Client: The target is an HTH hxlR-type domain-containing protein from Bacteroidales: MKYERKIPIDLDCGVTIYQIMVGGKWKPYLINCMNCGLKRPSELLRAIPGATKRVLAQKLNEMEQMGLVTKRLYPETPPRAEYELTETGRSLIPIIRLMDEWGLKHSCLFNEKGQYVGQNHGG

The starting nanobody, numbered sequentially, is: DVQLVESGGGLVQPGGSLRLSCAASGRTLSILDTGWFRQAPGKEREFVVAIASLNITIDAVSLEGRFTISRDNAKNTVYLQINSLRPEDTAVYYCASEDTEDNGNILEPENFDYWGQGTLVTVSS

Structure prediction before any mutation:
Amino acid sequence: MKYERKIPIDLDCGVTIYQIMVGGKWKPYLINCMNCGLKRPSELLRAIPGATKRVLAQKLNEMEQMGLVTKRLYPETPPRAEYELTETGRSLIPIIRLMDEWGLKHSCLFNEKGQYVGQNHGG
Amino acid sequence: DVQLVESGGGLVQPGGSLRLSCAASGRTLSILDTGWFRQAPGKEREFVVAIASLNITIDAVSLEGRFTISRDNAKNTVYLQINSLRPEDTAVYYCASEDTEDNGNILEPENFDYWGQGTLVTVSS
Repeated sequence: MKYERKIPIDLDCGVTIYQIMVGGKWKPYLINCMNCGLKRPSELLRAIPGATKRVLAQKLNEMEQMGLVTKRLYPETPPRAEYELTETGRSLIPIIRLMDEWGLKHSCLFNEKGQYVGQNHGG
Repeated sequence: DVQLVESGGGLVQPGGSLRLSCAASGRTLSILDTGWFRQAPGKEREFVVAIASLNITIDAVSLEGRFTISRDNAKNTVYLQINSLRPEDTAVYYCASEDTEDNGNILEPENFDYWGQGTLVTVSS
């Protein structure tokens, strides 16, 4: 039995491709952490509050399957795993930084509870 | 063309706390990776803590979470909160920033272009 995709991928829409590869929770954080020099799962987990070991492992696996990172195993005692960005993964850094900068310019539109309140809100 | 000025150093007792400030001029810290390094006499500069894009903070695990970084974009200032001070924390503390978009390992001091002059923290024994 062969299952077809419920929603076809729009390959003429680059934003759709971006969302498939990088969308969802944690992937932009992981990419930025690795760009900062973090390589080990324990270092990545420590740097990303609110993430669990299981969820980060799932995201790293997805990113490897998408060609954004590579995993290397070192035969030490205890064994050590390290992740690195590929050239494709590294190419996302300027995009992620622009999105972060754009968001920060609009942070005043939100109150301390994270609710949208619009410009010039006094509280 | 970025100037960094640290302040807040001084003599403190073991177990005390201290907050250092790093005020920036020339460019905004919101677009820079900014970190704190320290150098004890006769030793190499070592990484303490940094703040990067997406408000990600990275600290040296050997310092056991006693060092916390924060950024105030309105004041263009980065802070280092040091808790549970120990005599081995005695060092000159340096603020450093990096404006490259390329892969820059922020754990390594040679990847930072801009440095403050340092502020001395002395923990009495």

Consultant: All structures and binding outcomes here are computed, not measured.

Client: What happens to affinity when L54V enters the binder?

Consultant: Predicted affinity falls. Leu54 in CDR2 nestles among the target's Pro28, Tyr29, Ile96 and Asp100. Shorter valine may underfill that pocket, though its placement is uncertain.

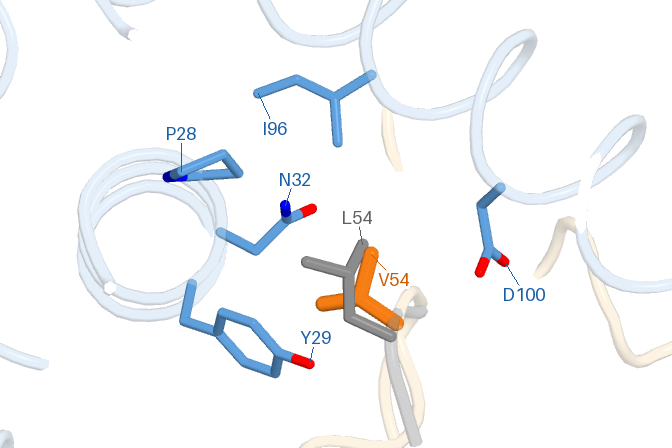
L54V near target Pro28, Tyr29 and Ile96, with old side chains gray, new ones orange and target residues blue. These views use one predicted model apiece and draw its polar contacts as dashes; the text follows the consensus of the predictions, so the two can differ.

Client: Would L54F compromise the binder's hold?

Consultant: Yes, the predicted hold weakens, again without a reliable pose. Since smaller and larger side chains both lose, leucine's shape may matter beyond its hydrophobicity.

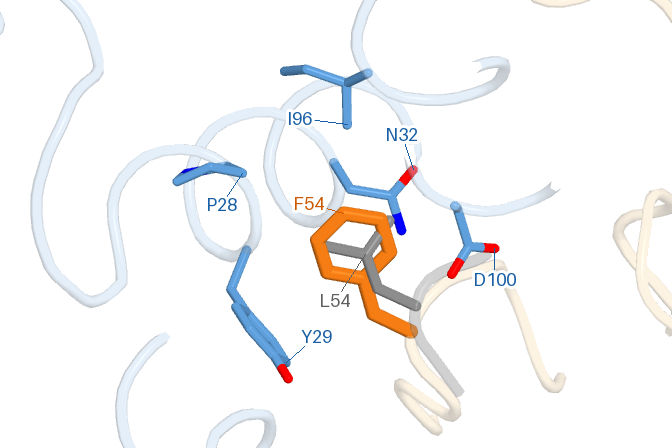
L54F near target Pro28, Tyr29 and Ile96.

Client: Is N103T an improvement over the running best?

Consultant: No, it's predicted to be on par, so Asn103 stays. This CDR3 residue rests against the target's Asn35 and Arg90, while threonine only grazes Asn35. New contacts elsewhere, including a salt bridge from binder Asp99 to target Arg97, may compensate.

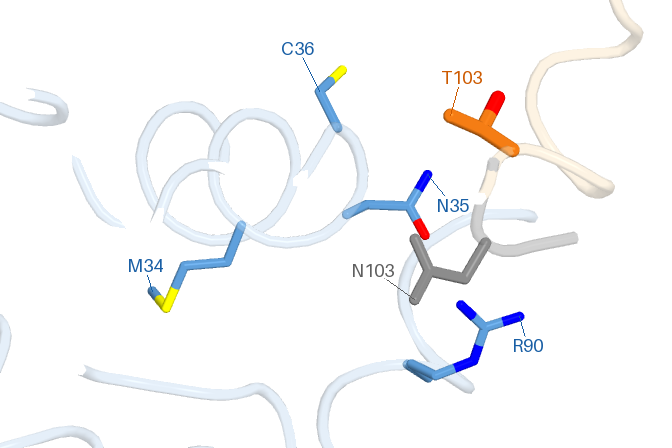
N103T near target Asn35 and Arg90.

Client: Does I56F give better affinity?

Consultant: No, far poorer predicted affinity. Ile56 in CDR2 fits against the target's helical Tyr29, Asn32 and Cys33. A rigid ring may crowd them, but the pose is too uncertain to tell.

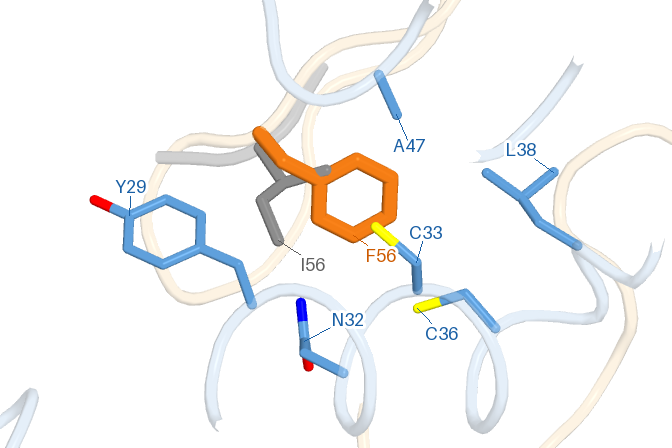
I56F near target Tyr29, Asn32 and Cys33.

Client: Will L107F let the binder engage more strongly?

Consultant: Yes, more strongly in the predictions, making this the running best. Leu107 in CDR3 only brushes the target's Cys36 and Leu38. Phenylalanine settles against Leu38, plausibly burying more hydrophobic surface.

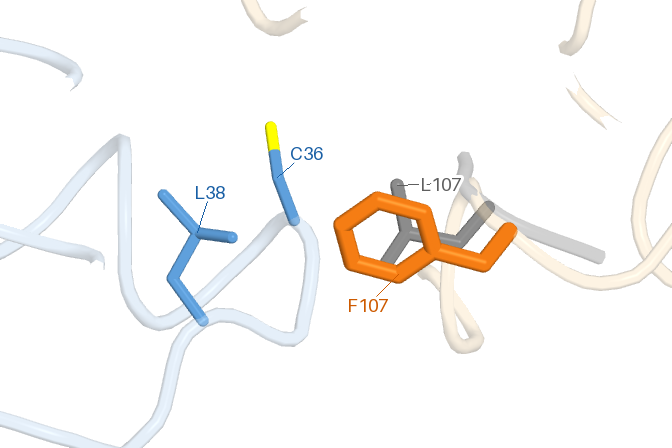
L107F near target Cys36 and Leu38.

Client: If we swap in S53G+G104L+I106F, does the binder hold on any differently?

Consultant: Yes, it's predicted to lose much of its hold. Binder Ser53 and Ile106 make backbone hydrogen bonds to target Asn32 and Cys36 respectively, with Gly104 near Cys36. Added flexibility or bulk could disturb these, but no dependable pose identifies a cause.

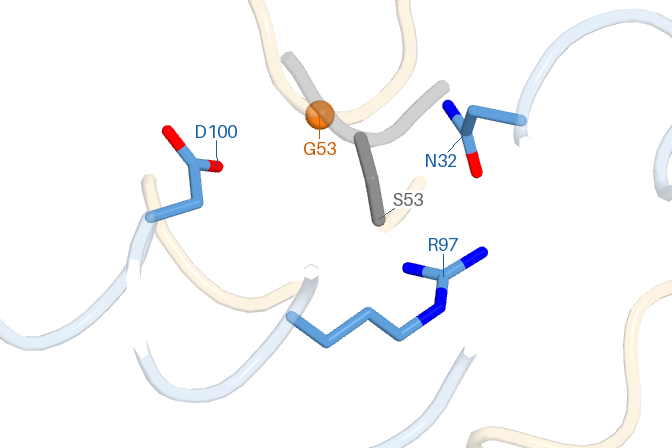
S53G near target Asn32, Arg97 and Asp100.

Client: What happens to affinity with D59Q+N103S+I106L?

Consultant: Predicted affinity falls. In the binder, Leu106 keeps isoleucine's contacts and Ser103 skims target Asn35. Neutral Gln59 gives up aspartate's salt bridge to target Arg46, the likeliest cost, though it isn't isolated.

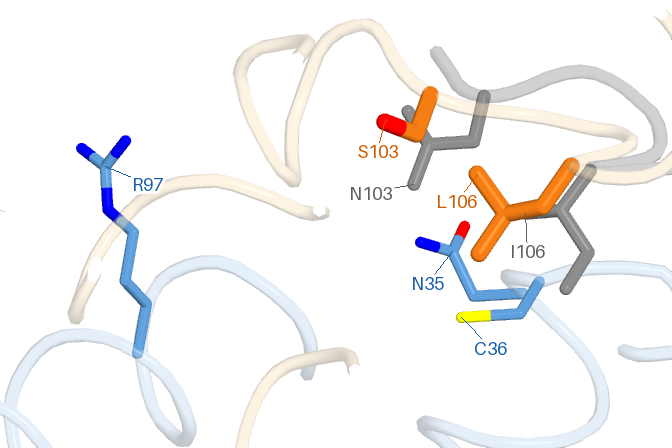
I106L and N103S near target Asn35 and Cys36.

Client: Would A52T+I58L+D59Y compromise the hold?

Consultant: Yes, severely, according to the predictions. In CDR2, Ala52 lies near the target's Asn32 and Cys36, Ile58 covers Cys36 and Leu38, and Asp59 pairs with Arg46. Tyrosine removes that charge, but the unresolved pose leaves all three changes suspect.

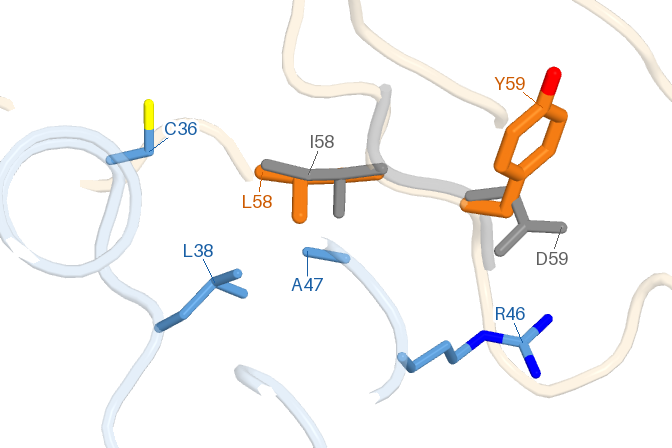
I58L and D59Y laid onto the earlier design's pose, near target Leu38 and Arg46.

Client: Is L54F+N103F an improvement?

Consultant: No, it's a predicted setback. This time Phe54 is placed in leucine's pocket and also reaches target Met99, while Phe103 grazes target Asn35 and Cys36. Framework Val61 loses target Arg46, hinting that the extra bulk shifts the binder.

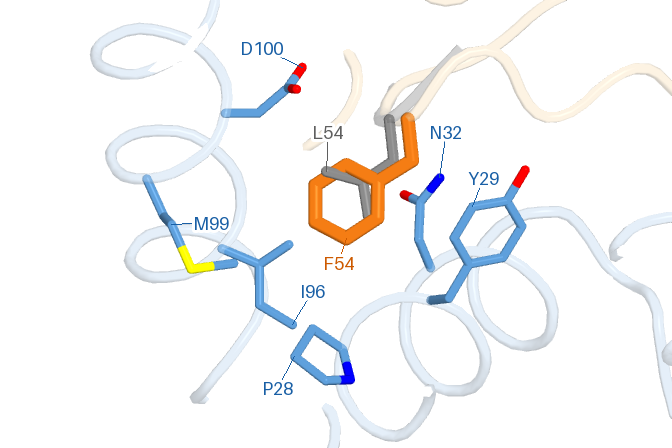
L54F near target Tyr29, Ile96 and Met99.

Client: Does A52I+G104T give better affinity?

Consultant: Yes, better predicted affinity, and it becomes the running best. Ile52 presses against target Cys36, which alanine scarcely reaches, while Thr104 adds a light touch on target Gly37. Filling space may outweigh the contacts that binder Ser53, Ile56 and Ile58 lose, though neither change is isolated.

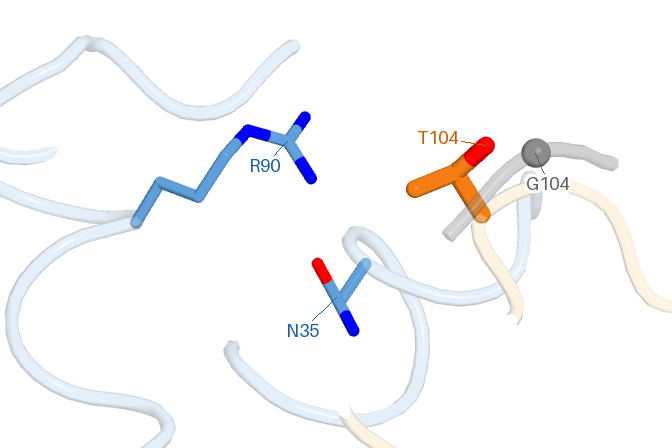
G104T near target Asn35 and Arg90.

Client: Will I106V let it engage more strongly?

Consultant: No, much less strongly in the predictions. Valine keeps isoleucine's backbone hydrogen bond and packing with target Cys36, so the contacts don't explain the drop.

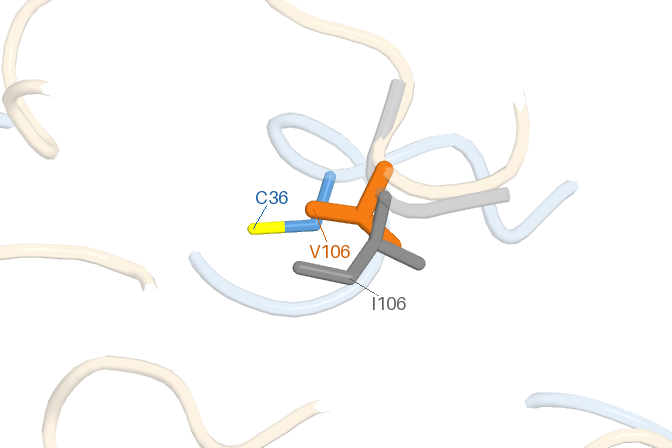
I106V near target Cys36.

Client: With D33N+S53L+E98N, is the hold any different?

Consultant: Yes, it's predicted to hold on better, becoming the running best. Where serine makes only glancing contact, Leu53 lies against the target's Asn32, Arg97 and Asp100, with a backbone hydrogen bond to Asn32. Binder Asp102 and Thr104 gain backbone bonds to target Asn35. Binder Asn33 still just brushes the target and Asn98 has no steady contact, so leucine seems the main contributor, though removing two negative charges could also matter.

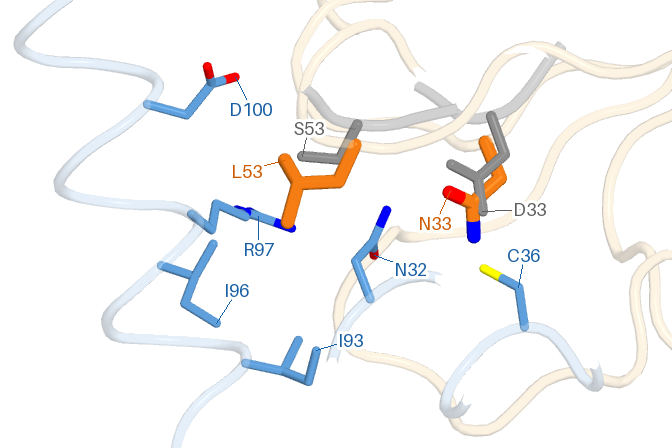
S53L and D33N near target Asn32, Cys36, Arg97 and Asp100.

Client: What happens to affinity with E101T?

Consultant: Predicted affinity holds steady, so binder Glu101 stays. Threonine gives up the salt bridge to target Arg97 but keeps packing with Pro94 and Arg97 and adds Ile93, apparently an even trade.

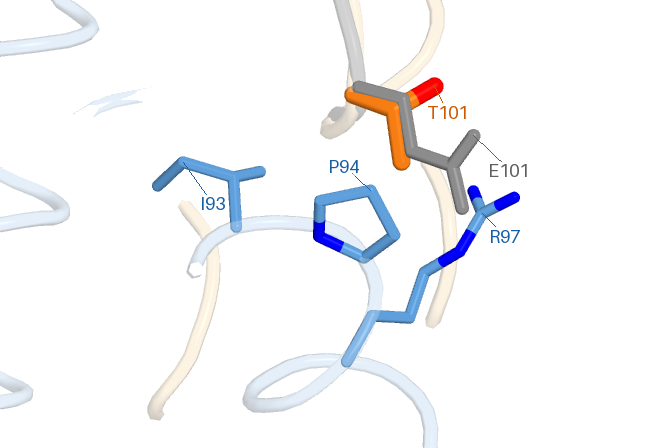
E101T near target Ile93, Pro94 and Arg97.

Client: Would I52W+L54N+D102Q compromise the hold?

Consultant: Yes, the predicted loss is large, with no trustworthy pose. Tryptophan may overfill Ile52's space beside target Asn32 and Cys36, and asparagine brings polarity into Leu54's largely hydrophobic pocket. Binder Asp102's backbone bond to target Asn35 could also suffer.

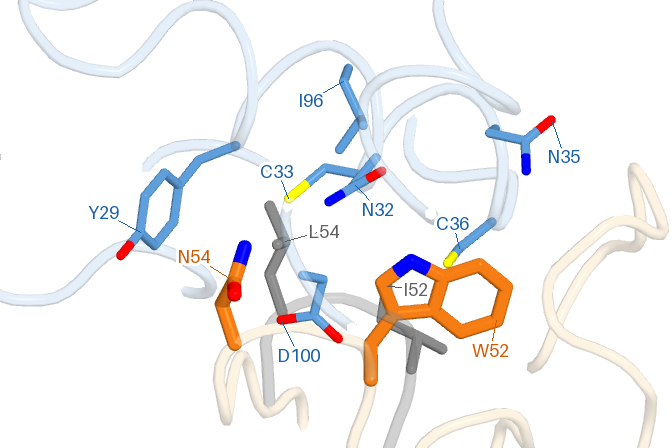
L54N and I52W near target Tyr29, Asn32, Cys36 and Ile96.

Client: Is I56N+I58L+N103D an improvement?

Consultant: No, it's predicted to be worse. Binder Leu58 keeps target Leu38 and adds Ala47, and Asp103 gains a salt bridge to target Arg90. But Asn56 only skims the target's Tyr29, Cys33 and Ala47, suggesting that isoleucine's hydrophobic fit is worth more than those gains.

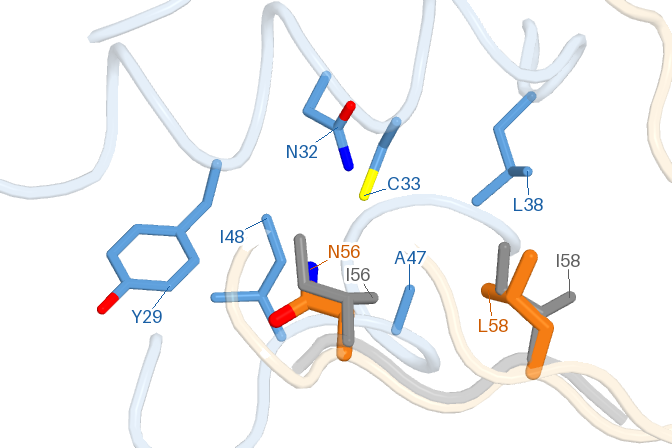
I56N and I58L near target Tyr29, Cys33, Leu38 and Ala47.

Client: Does L53D+D99N+D102S give better affinity?

Consultant: No, poorer predicted affinity. Binder Asp53 pairs with target Arg97, but sacrifices leucine's packing and sits near the like-charged target Asp100. Binder Asn99 loses the bridge to Arg97, and Ser102 the backbone bond to target Asn35. Any of these could contribute.

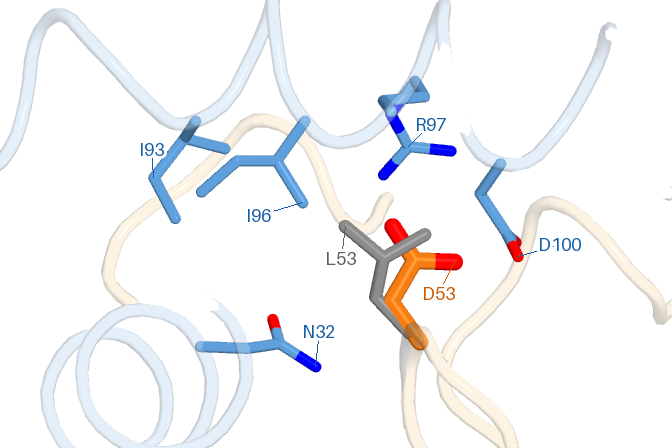
L53D near target Asn32, Arg97 and Asp100.

Client: Will I52A+D99V+N103G let it engage more strongly?

Consultant: No, less strongly, as modelled. Binder Ala52 withdraws from target Asn32 and Cys36, and Val99 cannot form a salt bridge with target Arg97. Gly103 trades packing with target Arg90 for a backbone bond to Asn35, which seems insufficient compensation.

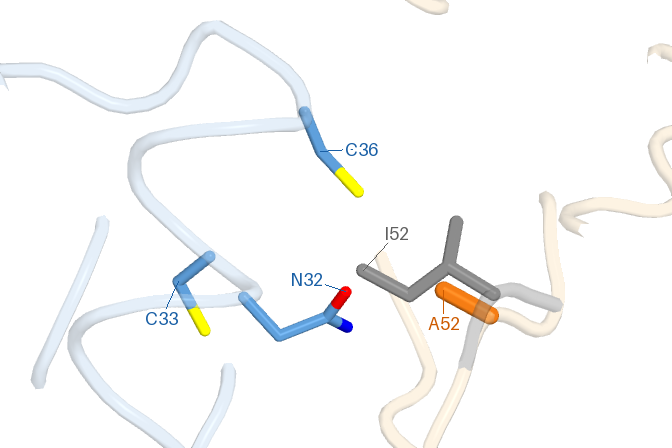
I52A near target Asn32, Cys33 and Cys36.

Client: If we swap in I52A+D99T+T104G, does the hold differ?

Consultant: Yes, the predicted hold loosens. Binder Ala52 again leaves space, Thr99 loses target Arg97, and Gly104 drops threonine's backbone bonds to target Asn35 and Gly37, perhaps through greater flexibility. Their separate costs are unknown.

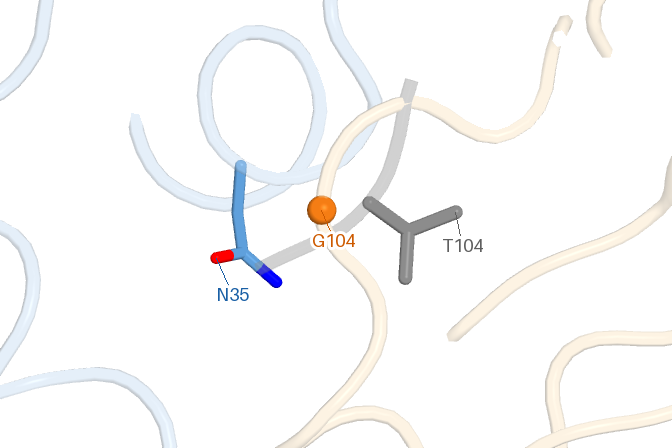
T104G near target Asn35.

Client: Which design comes out best overall?

Consultant: The one carrying D33N+A52I+S53L+E98N+G104T+L107F, predicted to bind far better than the start, with a confidently modelled interface: DVQLVESGGGLVQPGGSLRLSCAASGRTLSILNTGWFRQAPGKEREFVVAIILLNITIDAVSLEGRFTISRDNAKNTVYLQINSLRPEDTAVYYCASNDTEDNTNIFEPENFDYWGQGTLVTVSS

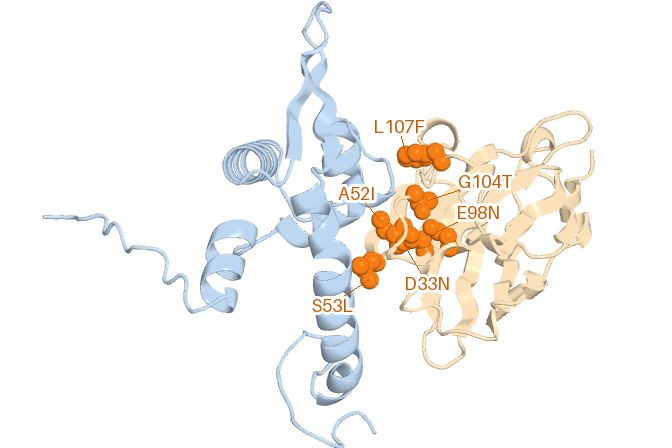
The final complex, target pale blue and binder pale orange, with side chains that differ from the start as orange spheres.

Client: What does this target want from a binder?

Consultant: The predictions favor aliphatic CDR2 side chains along the target's helices: Ile52 at Cys36, Leu53 between Asn32 and Arg97, Leu54 among Pro28, Tyr29 and Ile96, and Ile56 at Tyr29 and Cys33. In CDR3, they favor Ile106 at Cys36, aromatic Phe107 at Leu38, and Thr104, whose backbone bonds to Asn35 and Gly37. Acidic binder residues Asp59 and Asp99, facing Arg46 and Arg97, look worth keeping, though neither is changed alone. Binder positions 101 and 103 each tolerate threonine.

The predictions disfavor phenylalanine at binder positions 54 and 56 and valine at 54 and 106. Less certainly, they argue against polar replacements in the hydrophobic CDR2 cluster, or giving up its packing for a salt bridge.